A histidine sits on a strand of our target, an ASCH domain-containing protein, with acidic residues on either side and hydrophobic side chains nearby. The binder, a nanobody, is modelled against this surface using its three CDR loops and part of its framework.

Target sequence: MAKKTKEAKNELYLVLTKEWFDKILSGEKKEEYRDFTDFYITRLGVIDKEGDLVDTKKYDTIRFQLGYAPEAPKMIVKCEDVIIEHDEDAGDVLTSENCNFVIVLGEILEKINC

Starting nanobody: EVQVVESGGGLVQPGGSLRLSCAASGFTFSRIVGNMGWYRQAPGNQHERVAIISTSGYTKYPDSVKGRFTISRDNAKNTGYLQMNSLKSEDTAVYYCATLLILRGYTVTKYWGQGTQVTVSS

Here is the predicted structure of the unmutated complex.
Amino acid sequence: MAKKTKEAKNELYLVLTKEWFDKILSGEKKEEYRDFTDFYITRLGVIDKEGDLVDTKKYDTIRFQLGYAPEAPKMIVKCEDVIIEHDEDAGDVLTSENCNFVIVLGEILEKINC
Amino acid sequence: EVQVVESGGGLVQPGGSLRLSCAASGFTFSRIVGNMGWYRQAPGNQHERVAIISTSGYTKYPDSVKGRFTISRDNAKNTGYLQMNSLKSEDTAVYYCATLLILRGYTVTKYWGQGTQVTVSS
């Protein structure tokens, strides 16, 4: 039996405080920022076999959760892109101190317990 | 080697238009890790980013140029563009195209050329 397996969506999971969750839910906040650290480089970057960061991960959606309660409010938001931004006055080599990740948010696709 | 060359600058009257080009060699735009951007610098000022475009087409502009400047890219030609409309005297600057390319480890390197002069003179 040959069944074509549907490609799984890439989903990023993030837990937020109420202030930031509410700003995304209202549409006020359209970008989410993360530091350019080893932790986020592994979650948001594509590392090749030589250890070089060669791309950013292309998530389809972000699952935002408000806190850790079993029935916490959640929303599924379209991920439009993950990009690297830097301080305009930074030198030619970028570090955690002069750049960050920007997660570009699209429309809210689903709301759960909101 | 890796090179970025800006062109298309010149002298234009206020209200006029220019289209800048950014040609890349030694790499392809489809392989940049970050965004491609246009920057400008007037004498005595810091660099100001005036447009960015990501590999997926996300664009961003500061309020000073929003609605007047449009960034685009043509991956087949390995070229980026900045369409500048409704130019003002305060847009006078050297314009640089810059891109982010990974070299080693987690190092991200910014590449840009020598720039192209835009002069808006009344």

All structures and binding changes here are computed, and none has been checked by experiment. Residues are numbered sequentially along each chain, not by an antibody scheme. Each mutant is built on and compared with the template, the best design so far.

We begin with L100Y, in CDR3, where leucine rests against the target's I84 and L94. If this swap is engineered into the binder, the target is predicted to find it a looser partner. The mutant has no reliable placement, so its contacts are unknown. Tyrosine may be too bulky or polar for this hydrophobic spot.

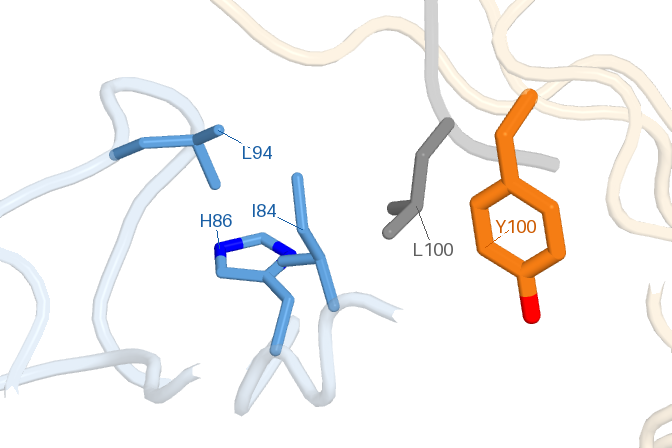
L100Y near target I84, H86 and L94, with the old side chain in gray, the new one in orange and target residues in blue. These views use one predicted model apiece and draw its polar contacts as dashes; the text goes by what most predictions agree on, which may be fewer bonds.

S56Y+L103Y replaces a CDR2 serine that hydrogen-bonds to target D81 and a CDR3 leucine that grazes target D52. With both in place, predicted binding is weaker than the template's. No trustworthy complex emerges. Losing the serine's bond could matter, but the two effects cannot be separated.

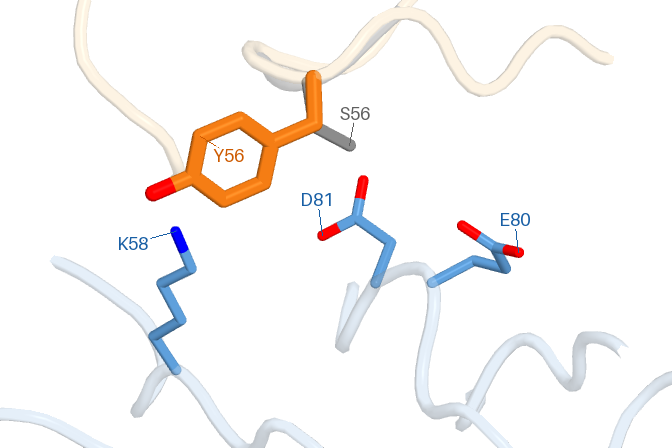
S56Y beside target K58, E80 and D81.

G105L adds a side chain to a CDR3 glycine whose backbone hydrogen-bonds to target D52 and the backbone of target L53. Given this swap, computed binding drops. The mutant's position is uncertain, so contacts offer no explanation, though leucine's branched shape may sit awkwardly here.

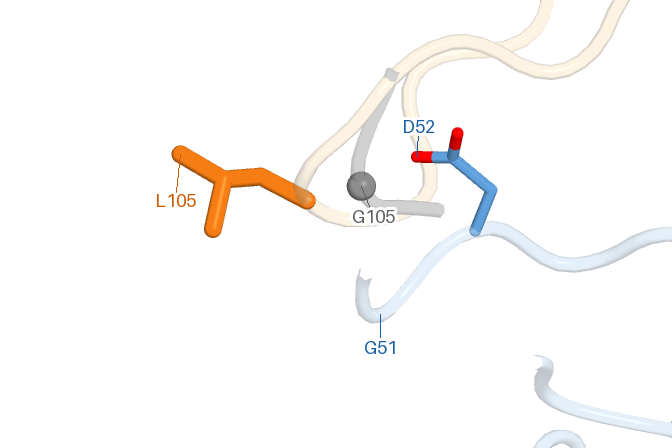
G105L next to target G51 and D52.

T107S removes a methyl group from a CDR3 threonine that only brushes target V93. The binder is expected to hold the target about as tightly as before. Serine makes no lasting contact, and binder Y39 loses its packing against target E88. The methyl seems to contribute little, and the template stays.

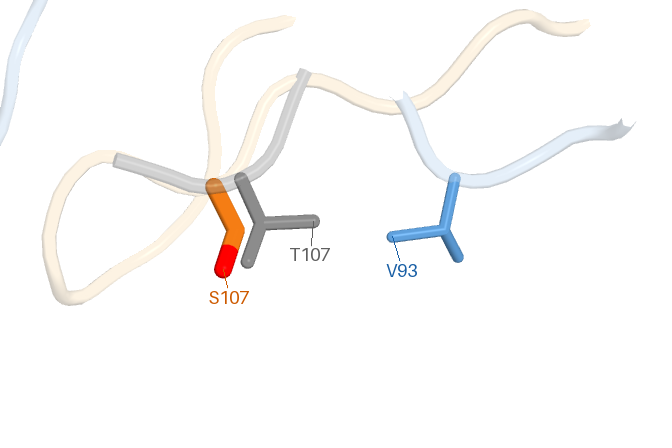
T107S near target V93.

I102V+V108A trims two CDR3 residues. I102 lies against target D52 and L53, while V108 touches target F36 and L94 and shares a backbone hydrogen bond with the latter. The computed verdict is reduced binding. There is no dependable structure to inspect, but smaller side chains plausibly cover less of this hydrophobic surface.

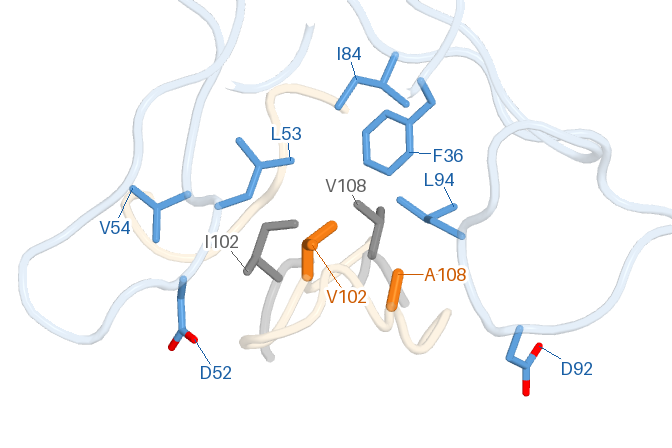
I102V+V108A among target residues including F36, D52, L53 and L94.

S56F+Y106I changes the serine bonded to target D81 and a CDR3 tyrosine lying across target D38, I41 and I47. Introduced together, the swaps are a predicted setback for binding. The new contacts cannot be assigned with confidence. Phenylalanine lacks serine's hydroxyl and isoleucine lacks tyrosine's reach, so either could be responsible.

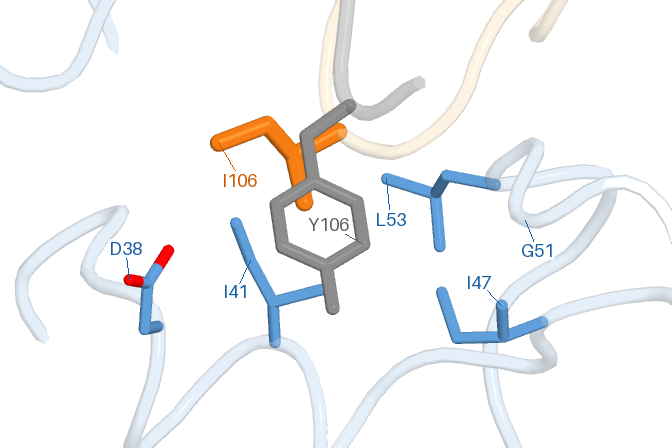
Y106I, overlaid on the template's pose, near target D38, I41 and I47.

N35S shortens a CDR1 asparagine in faint contact with target I83, I84 and E85. If it is built in, the target is expected to find the binder an essentially unchanged partner. Serine just reaches I84, and binder Y39 no longer leans on target E88. Such light contacts probably leave little to lose, and the template stands.

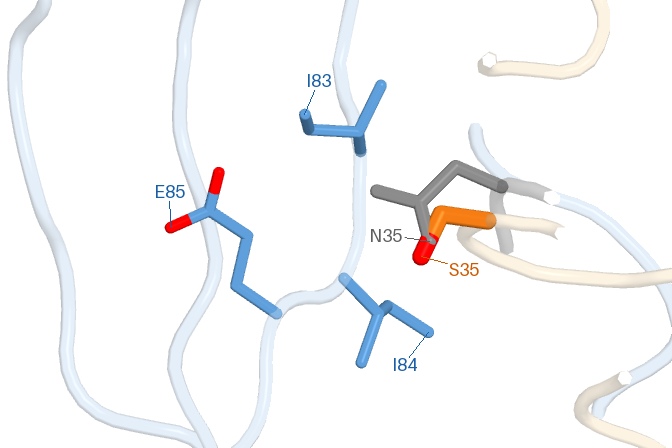
N35S alongside target I83, I84 and E85.

K110L alters a CDR3 lysine that lies against the target's histidine, H86, and hydrogen-bonds to the backbone of target A90. Its own backbone pairs with that of target D92. With leucine in place, predicted binding is stronger than the template's, and this mutant takes over.

Leucine gives up the A90 bond, keeps the H86 contact and backbone pairing, and adds packing against D92. In the binder's framework, R49 trades its salt bridge to target E85 for backbone-mediated bonds with target H86 and E88, while Y39 loses contact with E88. A nonpolar side chain may suit this spot because it can cover the histidine without burying a charge.

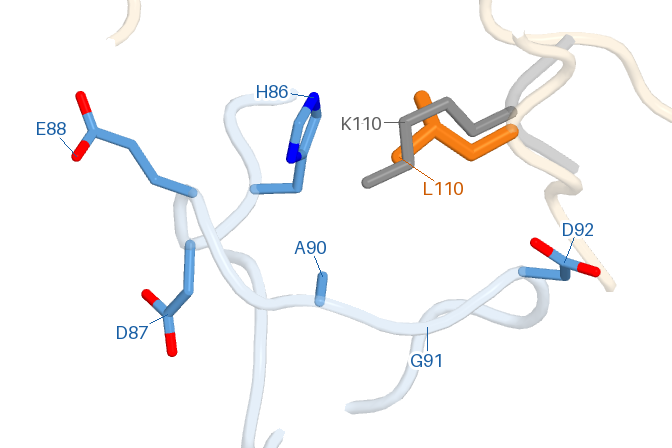
K110L with target H86, A90 and D92.

I32R+T55I+L100Y+G105Y spans all three loops. I32 has no consistent partner, T55 hydrogen-bonds to target K58, L100 touches target I84 and L94, and G105's backbone bonds to target D52 and L53. Given these swaps, modelled binding falls sharply. No convincing arrangement is found. L100Y is unfavorable alone and probably contributes, but the others' shares are unknown.

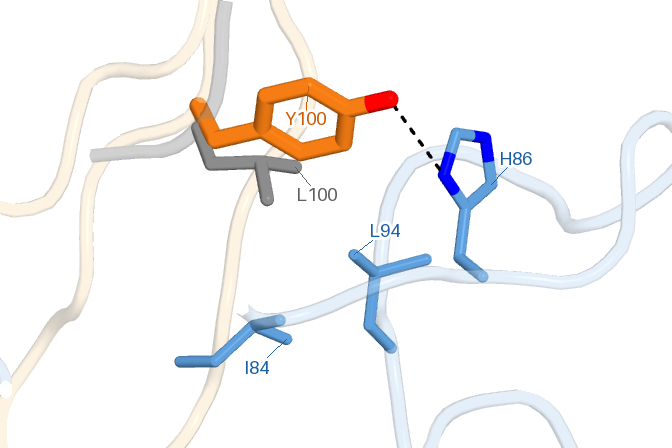
The L100Y swap of this mutant, near target I84, H86 and L94.

Y58P removes a CDR2 tyrosine that hydrogen-bonds to target E31 and covers target D81, I83 and V104. By prediction, it leaves the binder holding the target far less tightly. The complex cannot be modelled reliably. Proline probably covers little of that patch, and its constrained backbone may distort CDR2.

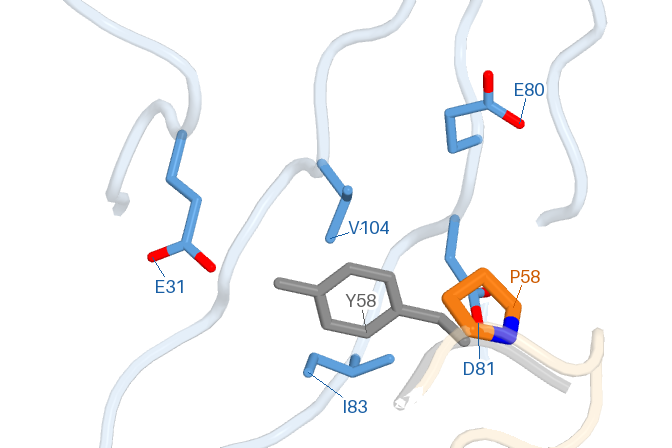
Y58P, overlaid on the template's pose, with target E31, D81, I83 and V104.

V33H+R104Y replaces a CDR1 valine set against target V54 and D55 and a CDR3 arginine that, in this template, only skims target D52. The predicted verdict is reduced binding. Both new residues keep those contacts, but binder G105 loses its backbone bond to target L53, and binder Y106 comes off target D38. The cost may lie in a shift of CDR3.

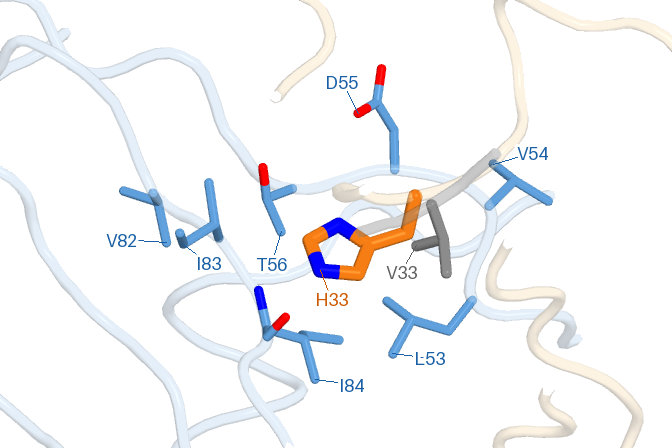
V33H among target residues including L53, V54 and D55.

N35Q+I102A lengthens the CDR1 asparagine, now hydrogen-bonded to the backbone of target I84, and shrinks the isoleucine resting on target L53. Introduced into the binder, the pair is a computed improvement and becomes the template. Glutamine keeps the bond, alanine scarcely reaches L53, and binder V108 now packs against that leucine. A smaller residue at 102 may let CDR3 settle differently, although neither swap is tested alone.

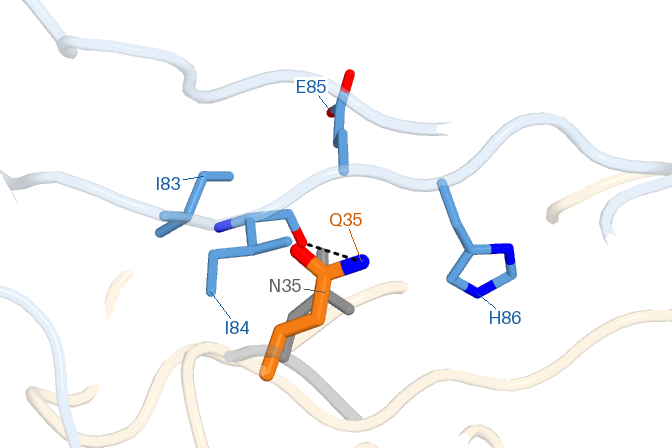
N35Q beside target I83, I84, E85 and H86.

Q35Y+Y58R+G105M+Y106N changes two hydrogen-bonding residues, Q35 (to target I84) and G105 (to target D52 and L53). It also replaces Y58, over target D81, I83 and V104, and Y106, over target D38, I41, T42 and I47. If all four are engineered in, the target is predicted to find a far looser partner. The binder has no well-defined position. Exchanging two packing rings for polar side chains is a plausible cause.

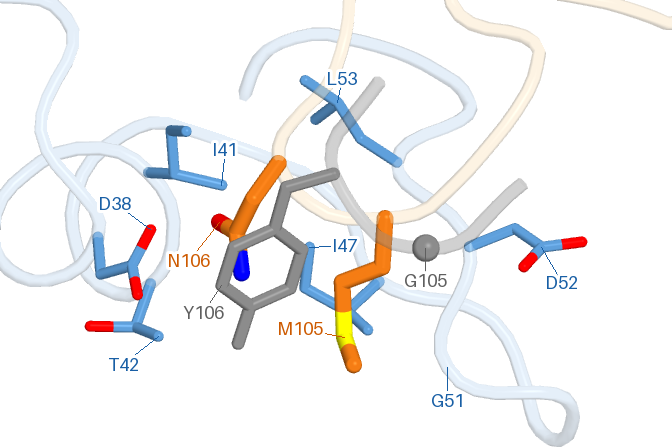
G105M+Y106N, overlaid on the template's pose, near target D38, I41, I47, D52 and L53.

Q35N+T55S+R104K+T109L alters the glutamine bonded to target I84 and the CDR2 threonine bonded to target D55 and K58. In CDR3, R104 currently forms a salt bridge with target D52, and T109 grazes target D92. With these swaps in place, modelled binding is stronger than the template's, so all are carried forward.

The restored asparagine keeps the I84 bond, serine bonds only to D55, and lysine hardly meets D52, while L109 packs against target V93. Binder G34 gains a backbone bond to D55, binder H47 picks up target E88 as R49 leaves it for target E85, and binder L110 stops packing against D92. The new hydrophobic contact at 109 is an appealing explanation, but no mutant isolates it.

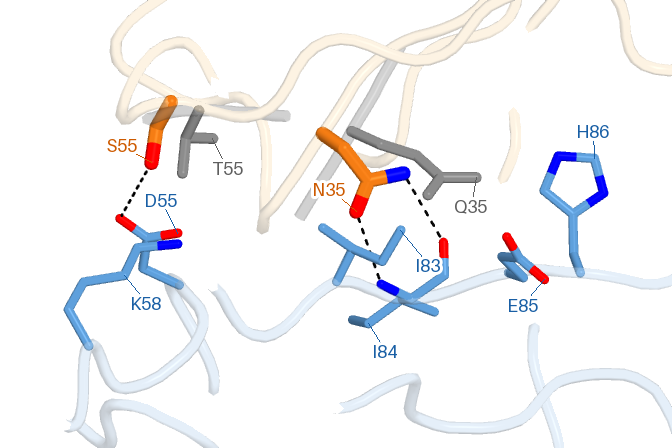
Q35N+T55S with target D55, K58 and I84.

I52F+Y58R changes two CDR2 residues, one against target E85 and the other over target D81, I83 and V104. Given this pair, predicted binding drops steeply. Phenylalanine touches I83 instead of E85, while arginine retains D81 and V104 but loses I83. The contacts just gained by binder G34, H47 and R49 disappear. Arginine may cover the hydrophobic patch poorly despite the nearby acids, or phenylalanine may crowd the interface.

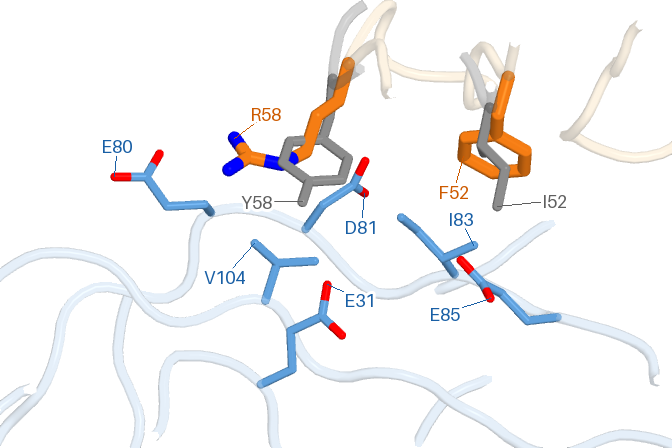
I52F+Y58R facing target D81, I83, E85 and V104.

G34L+L110E replaces the CDR1 glycine whose backbone bonds to target D55 and the leucine that covers target H86 and pairs with the backbone of target D92. The swaps are expected to leave the binder attached less tightly. L34 touches target D55 and I84 without the bond. E110 packs against and hydrogen-bonds to H86 but loses the backbone pairing, and binder V33, Y39 and H47 each lose some packing. Lost backbone bonds, or another negative charge beside an acidic loop, could explain the result.

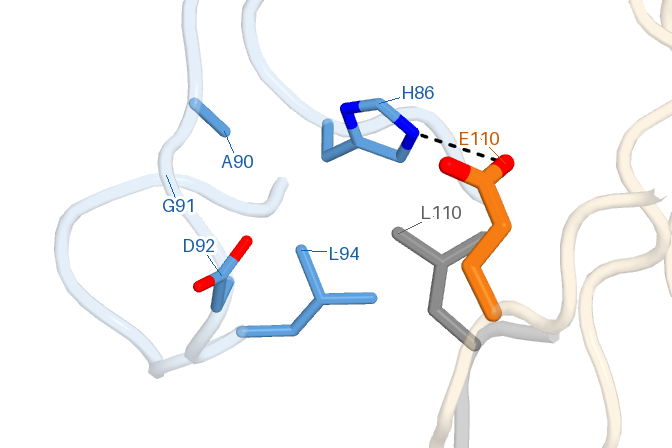
L110E near target H86, D92 and L94.

N35F+G105N changes the asparagine bonded to the backbone of target I84 and the glycine bonded to target D52 and L53. The modelled verdict is greatly reduced binding. Phenylalanine finds no stable contact, N105 only brushes D52, and binder G34, H47 and R49 lose contacts too. The vanished hydrogen bonds probably outweigh the contacts gained elsewhere.

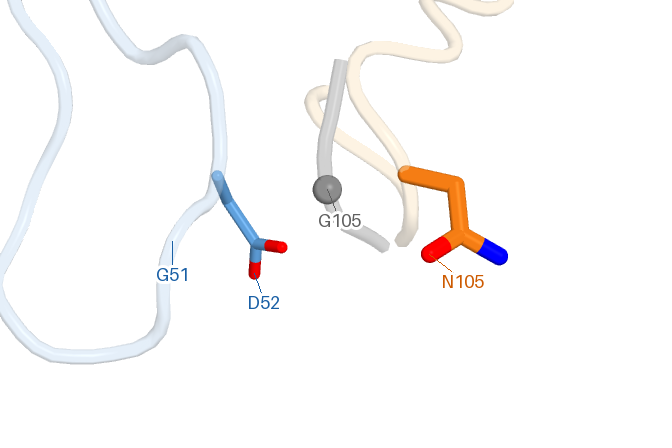
G105N beside target G51 and D52.

Y58M+G105M replaces the tyrosine over target D81, I83 and V104, along with that same glycine. Introduced together, the methionines are a neutral change for predicted binding, and the template is kept. M58 covers the same residues plus target E80, while M105 preserves the backbone bonds and touches target G51. A flexible hydrophobic chain can apparently stand in for the ring, and 105 need not be glycine, though one swap could be offsetting the other.

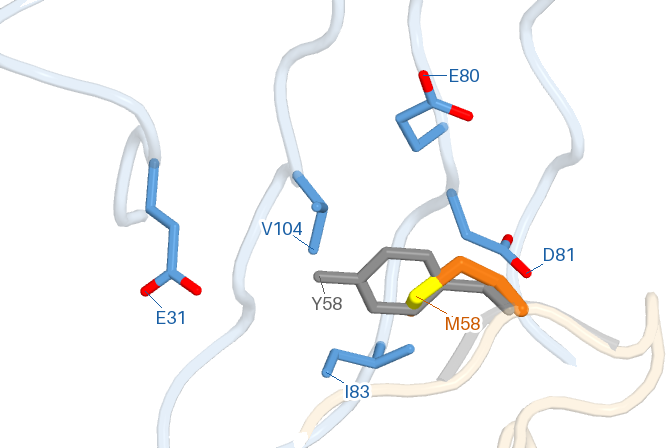
Y58M with target E80, D81, I83 and V104.

The best design overall is the starting nanobody with T55S+I102A+R104K+T109L+K110L, position 35 having returned to asparagine. It is predicted to bind far better than the start, with a confidently modelled interface.

Final sequence: EVQVVESGGGLVQPGGSLRLSCAASGFTFSRIVGNMGWYRQAPGNQHERVAIISSSGYTKYPDSVKGRFTISRDNAKNTGYLQMNSLKSEDTAVYYCATLLALKGYTVLLYWGQGTQVTVSS

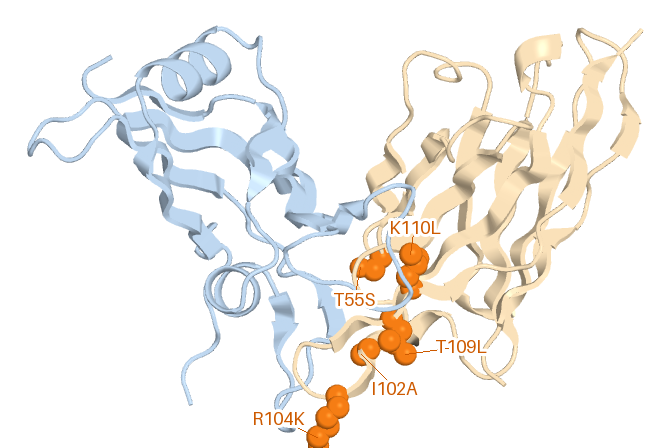
The final complex, with the target in pale blue, the binder in pale orange and side chains that differ from the start as orange spheres.

For this target, the predictions favor hydrophobic packing framed by hydrogen bonds, despite the site's many acids. The clearest preferences are leucine over lysine at binder position 110, against target H86, and leucine over tyrosine at 100, against target I84 and L94. Position 58 appears to want a sizeable uncharged side chain, tyrosine or perhaps methionine, over target I83 and V104. Combined swaps give more tentative support to Y106 on the target's helix, V108 and L109 along its loops, and a small residue at 102.

The favored design also keeps the backbone hydrogen bonds of binder residues 34, 105, 108 and 110, and an amide at 35 bonded to target I84. Its CDR2 serines meet target D55 and D81, and its R49 and K60 form salt bridges with target glutamates. The predictions argue against proline at 58, tyrosine at 100 and leucine at 105. On the weaker evidence of combinations, they also discourage arginine at 58, aromatic rings at 35 or 56, glutamate at 110, and swaps that break the backbone pairing between CDR3 and the target.